Researcher: The target is the flagellar protein FliJ from Pseudomonadota.

Target sequence: MPTSFSLKMLLDLAQNRSDAAARRLGELNSREQEAEQKLRLLLGYRQDYQVRFQEFAKNGIDQAEWRNFREFMGKLDAAIAEQRKAVANSRNRMQAGRTDWHAQQRQLKSYDTLSQRQARAEFLRAAKREQREQDEQTIKSLVHNPATGERG

Starting binder sequence: PKKKRKRRKKEYEESLDNFLAFLLFLLDGSDGDEGGEEAEKKYEALSSLLSSFLNFMRMMIRAAEREEKKEEQ

This is the structural model for those sequences.
């Protein structure tokens, strides 16, 4: 098989892999942004209901009211802790996706560089052939029709 | 003072609606499509959070109602 044909197939394959890595990175970024938004909302609710309970408690509270608040805040704090883990996990997956995307970009750049070098070499060989063929035609024209070569 | 109390009851109802919408947002995620055990644990935790939130909000609403009755009498 010609080298230019095989390199073109490798370049196309590397381009496809690079495009897939970019799409996956976009999906990971969206998931990370969503996880961070969920955490921000949880923290906002914790602050809101802490303030509301402080206002409620200004007139005194009984033990059952204190237990209800503590139970709610405990569950909310547990949800916050789990969401912090989800954000950390999404950031780790983003970093792995960036690493993969960079690897695909390096491979694509390597094949693109080789393809450009091969195309330049083929251009130079073709230019040499054309020059030799023109030189041969001029010599043949002069041998066949010497008078034509002079009257020009 | 009476406008203040009407506003507080309305605020509690709106807070309930907003928190329920937020819990639905927490449940809505791409990860829920795959995990059976993890999805069940997530639903259980959020159900427990919802139950505790409802108990807390009921407490707040009852307190607002008690204050309203005291001022009418």
């Amino acid at each position: 098989m010609p080298t230019s044909f095989s390199l073109k197939m490798l370049l196309d394959l590397a381009q496809n892999r690079s495009d897939a890595a970019a799409r996956r990175l976009g999906e990971l970024n969206s998931r990370e942004q969503e996880a961070e938004q969920k955490l921000r909302l949880l923290l906002g609710y914790r602050q809101d209901y802490q303030v509301r309970f402080q206002e409620f408690a200004k007139n005194g509270i009984d033990q059952a009211e204190w237990r209800n608040f503590r139970e709610f805040m405990g569950k909310l704090d547990a949800a916050i802790a789990e969401q912090r883990k989800a954000v950390a996990n999404s950031r780790n997956r983003m970093q792995a996706g960036r690493t993969d995307w960079h690897a695909q970009q390096r491979q694509l750049k390597s094949y693109d560089t080789l393809s450009q070098r091969q195309a330049r070499a083929e251009f130079l060989r073709a230019a040499k052939r054309e020059q030799r063929e023109q030189d041969e035609q001029t010599i043949k024209s002069l041998v066949h029709n010497p008078a034509t070569g002079e009257r020009g | 003072p009476k406008k203040k109390r009407k506003r507080r009851k309305k605020e509690y109802e709106e807070s309930l609606d907003n928190f329920l919408a937020f819990l639905l947002f927490l449940l809505d995620g791409s990860d829920g499509d795959e995990g059976g055990e993890e999805a069940e644990k997530k639903y259980e935790a959020l159900s427990s959070l919802l139950s505790s939130f409802l108990n807390f909000m009921r407490m707040m609403i009852r307190a607002a109602e008690r204050e309203e009755k005291k001022e009418e009498q």

Modeller: Every structure and binding effect discussed here is computed, not measured.

Researcher: What do the binder replacements R7K and A63M do?

Modeller: They are expected to help, and this variant becomes the running best. In the binder's second helix, A63 reaches only target F56, whereas the longer methionine also meets target F53 and E65. Binder N55, F56 and M59 gain contacts with target N68. Position 7 has no steady contact either way, so fuller coverage of the aromatic patch is the likelier cause, though the replacements are not tested separately.

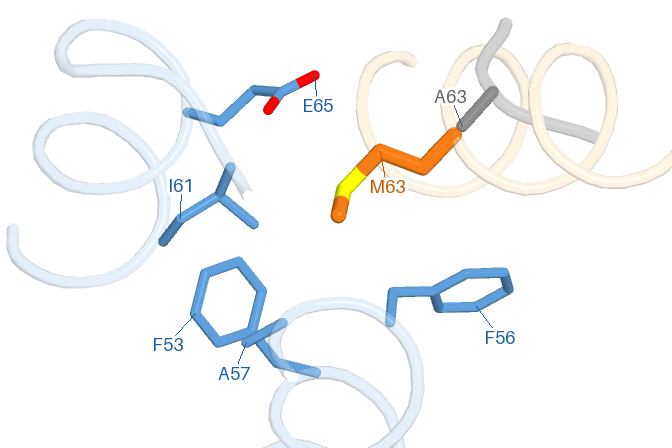
A63M is shown with the old side chain gray, the new one orange, and target F53, F56 and E65 blue. Each close-up shows one of several predicted models, with close polar atoms joined by dashes; the text follows the consensus of the predictions, so the two can differ.

Researcher: What about F25G with M63Y?

Modeller: That variant ranks worse. In the first helix, binder F25 lies against target E34, Q37, K38 and L41, and glycine, having no side chain, gives all that up. Tyrosine at 63 keeps target F56 and hydrogen-bonds to target N59, but leaves target F53 and E65. Either loss could matter.

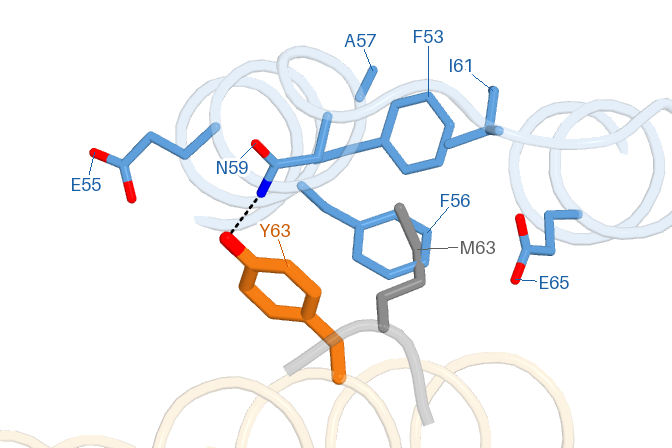
M63Y is shown among target F53, F56, N59 and E65.

Researcher: And S52A, M59S and E67R together?

Modeller: Predicted affinity is higher, so all three join the running best. They sit in the second helix. Alanine at 52 adds target E71 and K75 to the serine's contact with F72. Serine at 59 leaves target F53, stays against E65 and hydrogen-bonds to N68, which may suit this polar edge. Arginine at 67 keeps target F56 but loses the glutamate's hydrogen bond to N59. No single replacement can take the credit.

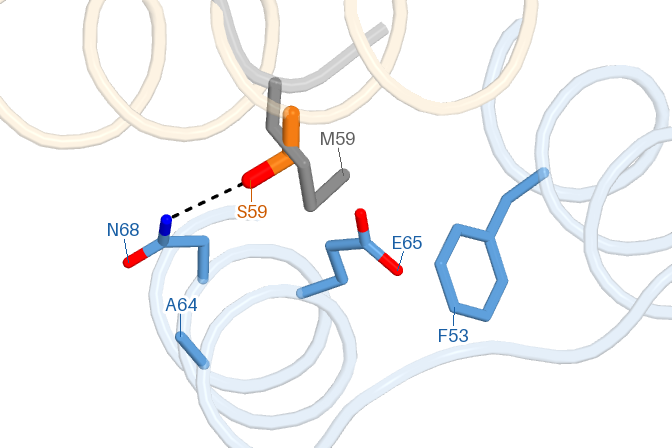
M59S appears beside target F53, E65 and N68.

Researcher: How do F22L, L26I and G29E fare?

Modeller: The ranking is about the same, and the running best stands. In the first helix, leucine at 22 holds target L41 and Y45 but loses L42, while isoleucine at 26 preserves the contacts with target K38 and L42. Loop position 29 goes from grazing target K38 to no steady contact. The similar hydrophobic side chains apparently cover enough of the same surface.

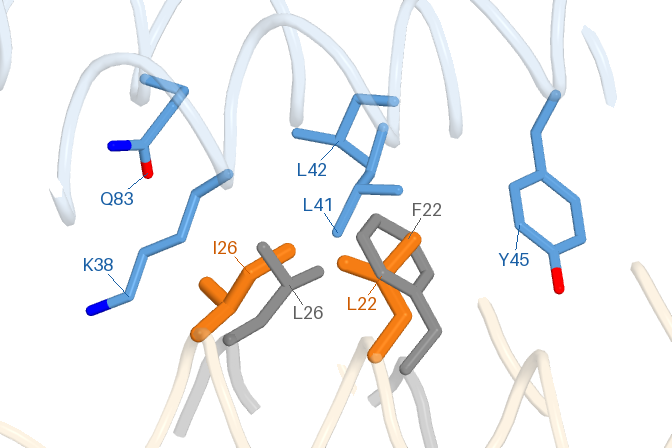
F22L and L26I are drawn with target K38, L41, L42 and Y45.

Researcher: What if L26I comes with S15A and G36E?

Modeller: The predicted effect is neutral, so none is kept. Isoleucine again rests against target K38 and L42, adding a backbone hydrogen bond to K38. Binder position 15 only brushes the target as serine or alanine, and 36 makes no steady contact, so there is probably little to gain or lose.

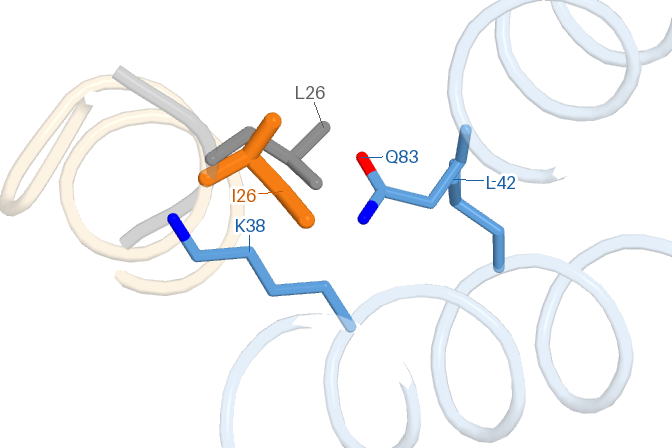
L26I is shown near target K38, L42 and Q83.

Researcher: What happens with Y12M, F25S and F53H?

Modeller: The calculation disfavors them. Serine at 25 retains the backbone hydrogen bond to target K38 but none of the ring's packing, the likeliest cost. Histidine at binder 53 stays against target Y49 and F72 and adds a hydrogen bond to Y49. Position 12 has no steady contact before or after.

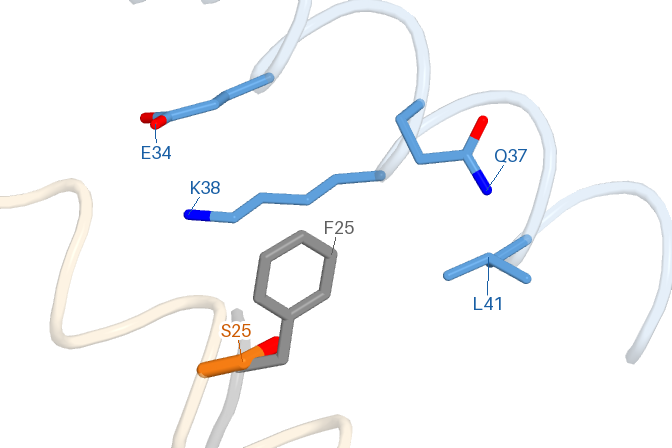
F25S is drawn with target E34, Q37, K38 and L41.

Researcher: And just L26I with G29E?

Modeller: This pair is expected to hurt. Glutamate at 29 forms a salt bridge with target K38, which glycine only grazes, but isoleucine at 26 loses target L42. An exposed salt bridge may not repay lost hydrophobic contact. That is tentative, since the same pair is neutral alongside F22L.

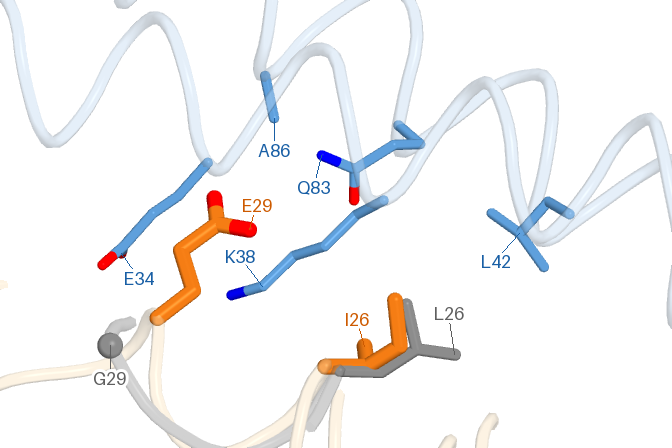
L26I and G29E appear with target E34, K38 and L42.

Researcher: What do F25P, N55D and M63V give?

Modeller: Predicted affinity is far lower. Proline at 25 merely skims target K38 in place of the ring's broad contact, and it may also distort the helix. The shorter valine at 63 keeps target F56 and E65 but no longer reaches F53 or I61. Aspartate at 55 preserves the contacts with target N68, so suspicion falls mainly on the other replacements.

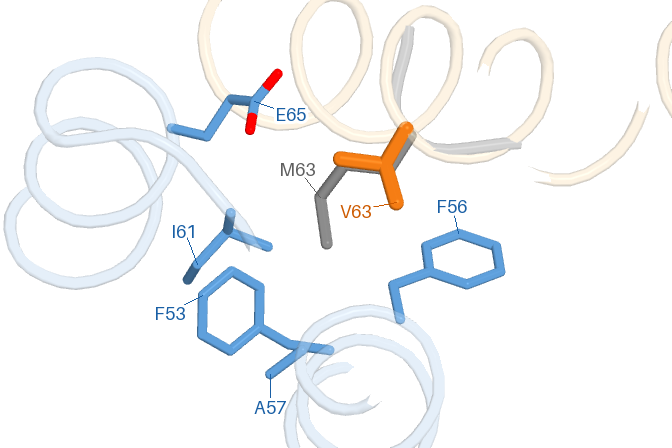
M63V is shown among target F53, F56, I61 and E65.

Researcher: How about F22L with M60L?

Modeller: The calculation shows no real preference, leaving the running best unchanged. Leucine at 22 again drops target L42. At binder 60, leucine trades target R52 and F53 for Y49 while keeping target F56. It still offers a hydrophobic side chain to an aromatic surface, which may explain the tolerance.

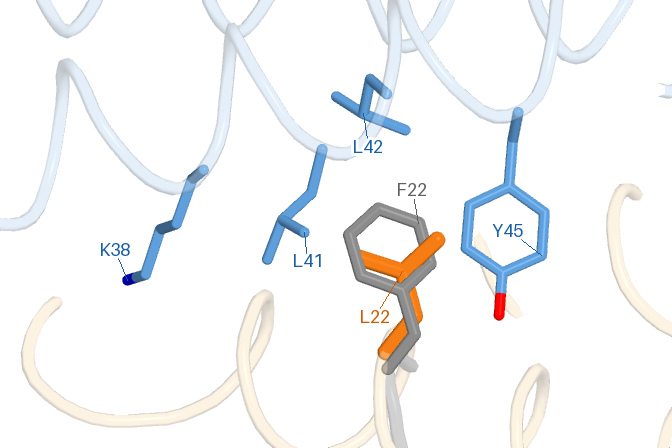
F22L is drawn beside target L41, L42 and Y45.

Researcher: What is predicted for F25S with L26I?

Modeller: The predicted effect is negative. Serine at 25 scarcely reaches target K38, and isoleucine at 26 now has no steady contact, so this end of the first helix loses its packing. Because L26I appears in neutral variants that keep F25, the missing ring is the more plausible cause.

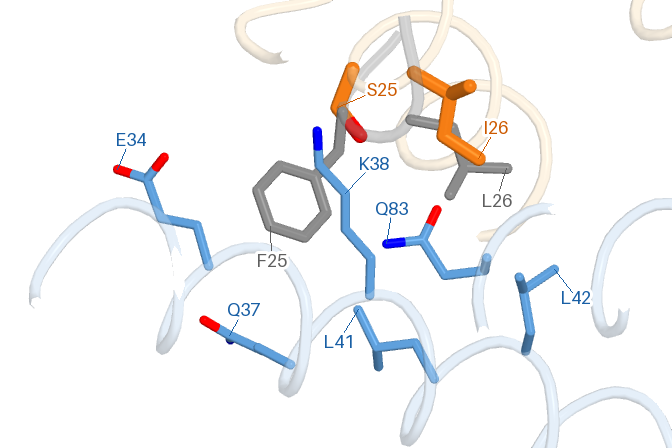
F25S and L26I are shown with target E34, Q37, K38, L41 and L42.

Researcher: And L26Q with L49Y?

Modeller: They rank far worse. Binder L49, in the second helix, nestles against target F72, K75 and L76, whereas tyrosine keeps only K75, perhaps because it is too bulky. Polar glutamine at 26 abandons target K38 and L42 and just brushes A79. Both helices lose hydrophobic contact, so the blame cannot be divided.

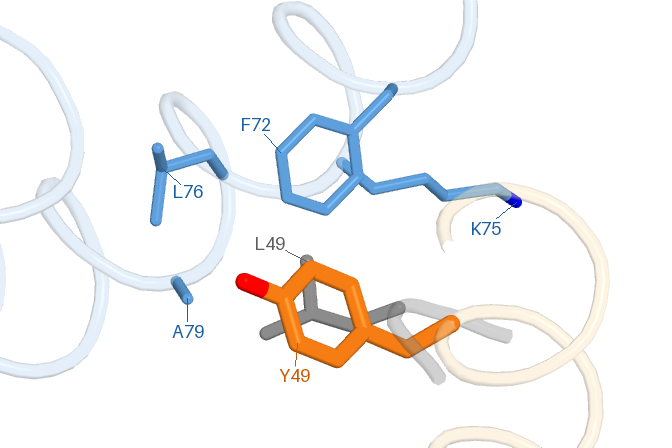
L49Y appears beside target F72, K75 and L76.

Researcher: What do A52V and K70A do?

Modeller: They are strongly disfavored by the calculation. Valine at 52 meets target E71, F72 and K75, just as alanine does. Alanine at 70 loses the lysine's hydrogen bond to the backbone of target N59. The contacts hardly explain so large an effect, though branched valine might crowd a tight spot and suits a helix less well.

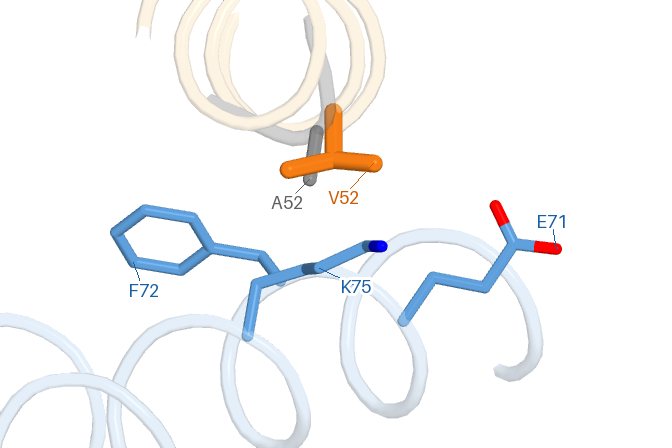
A52V is drawn with target E71, F72 and K75.

Researcher: How does the combination of F22L, L26I and F53H rank?

Modeller: About level with the running best, which stays. Here positions 22 and 26 keep all their packing partners, including target L42. Histidine at binder 53 preserves a ring against target Y49 and F72 and hydrogen-bonds to Y49, while binder N55 loses its backbone hydrogen bond to target N68. These changes may offset each other.

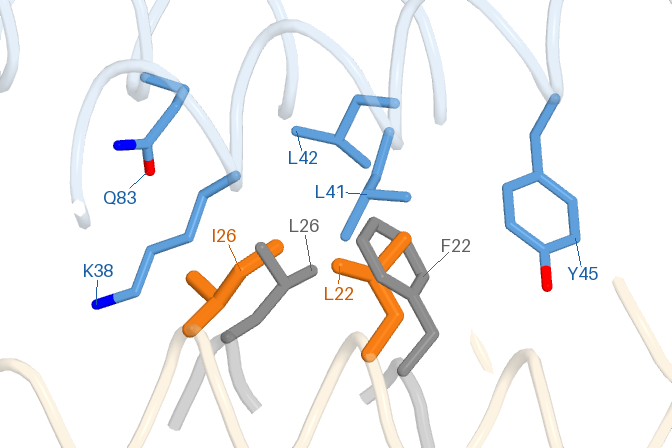
F22L and L26I appear near target K38, L41, L42 and Y45.

Researcher: What about L49E, R66L and K70H?

Modeller: They are expected to hurt greatly. The binder cannot be placed reliably, so its new contacts are unknown. In the running best, L49 sits against target F72, K75 and L76, where burying a charge would probably be costly. Binder R66 forms a salt bridge with target E65, and binder R66 and K70 hydrogen-bond to the target backbone at G60 and N59, respectively. A leucine side chain can make neither kind of bond.

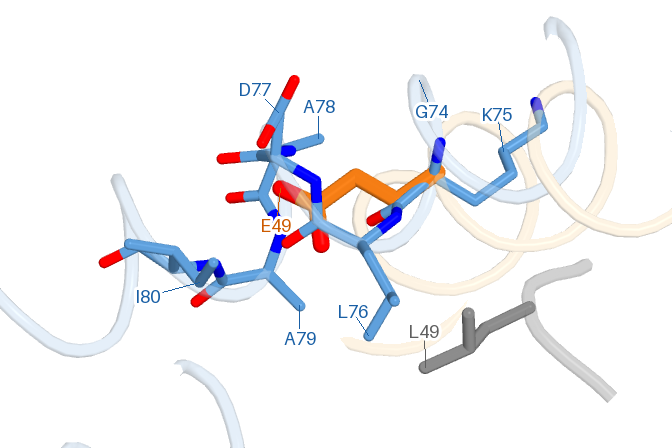
L49E is shown near target K75, L76 and A79, with the variant laid onto the earlier design's pose.

Researcher: And M57Y, R66N and K70Y?

Modeller: Predicted affinity is lower. None of these new second-helix residues makes a steady contact. Position 57 loses target Y49, 66 loses target E65 and G60, and 70 loses target N59. The long, positively charged arginine and lysine seem better able to reach the target's loop region, although the loss at 57 may contribute too.

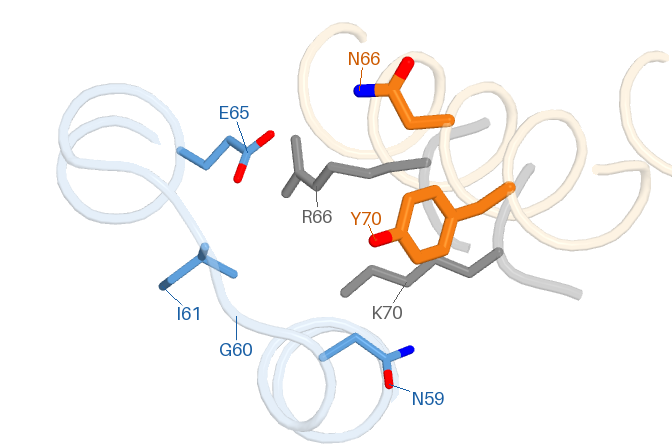
R66N and K70Y are drawn with target N59, G60 and E65.

Researcher: What happens with only F22L and F53H?

Modeller: Predicted affinity is essentially unchanged, and neither is carried forward. Leucine at 22 gives up target L42 but holds L41 and Y45. Histidine at binder 53 repeats its ring contacts and its hydrogen bond to target Y49, and binder N55 again loses its bond to target N68. A new hydrogen bond need not bring a net gain.

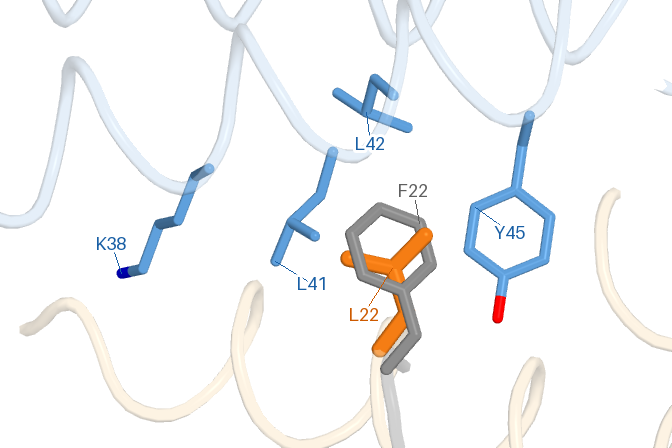
F22L is shown with target L41, L42 and Y45.

Researcher: How do F19M and M60I fare?

Modeller: The variant ranks worse. In the first helix, binder F19 spans target Y45 and F72, but methionine reaches only Y45. Isoleucine at 60 retains target F56 and loses R52 and F53, without gaining Y49 as leucine does. Binder M57 also loses target Y49. Thinner coverage of the aromatic surface is a reasonable explanation.

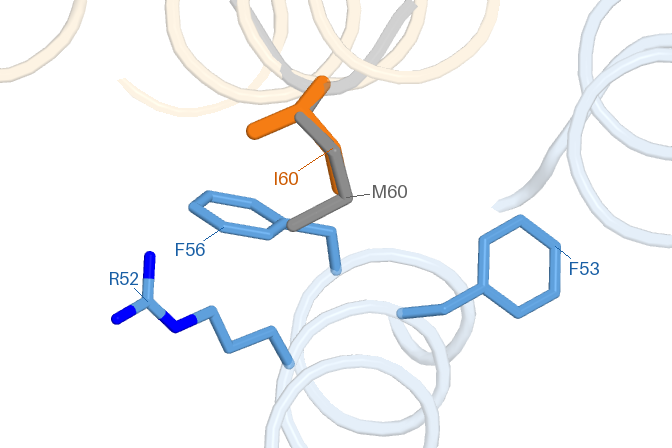
M60I appears beside target R52, F53 and F56.

Researcher: Which design is best overall?

Modeller: The one carrying R7K, S52A, M59S, A63M and E67R. It ranks far better than the start, and its interface is confidently predicted.

Final binder sequence: PKKKRKKRKKEYEESLDNFLAFLLFLLDGSDGDEGGEEAEKKYEALSSLLSAFLNFMRSMIRMAERREKKEEQ

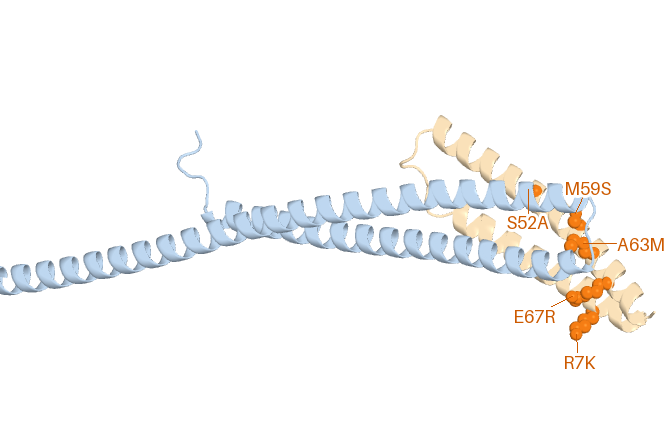
The whole final complex is shown with the target pale blue, the binder pale orange, and side chains that differ from the start as orange spheres.

Researcher: What does this target want from a binder?

Modeller: The predictions favor a broad hydrophobic face spread over both binder helices. On the first, that means F19 against target Y45 and F72, the F25 ring against target K38 and L41, and hydrophobic residues at 22 and 26. On the second, it means L49 and a small alanine at 52 near target F72, rings at 53 and 56 against target Y49 and F72, and methionines at 60 and 63 over target F53 and F56. At the polar edge, the favored design has S59 bonding to target N68, with R66 and K70 reaching the target's loop and R66 pairing with target E65.

Leucine at binder 22 or 60 and histidine at 53 are tolerated, while isoleucine at 26 depends on its company. The calculation disfavors variants that remove the ring at 19 or 25, put tyrosine or glutamate at 49, enlarge 52 to valine, use valine or tyrosine at 63, or give up R66 and K70. Those replacements all come in combinations, so each positional preference remains an inference.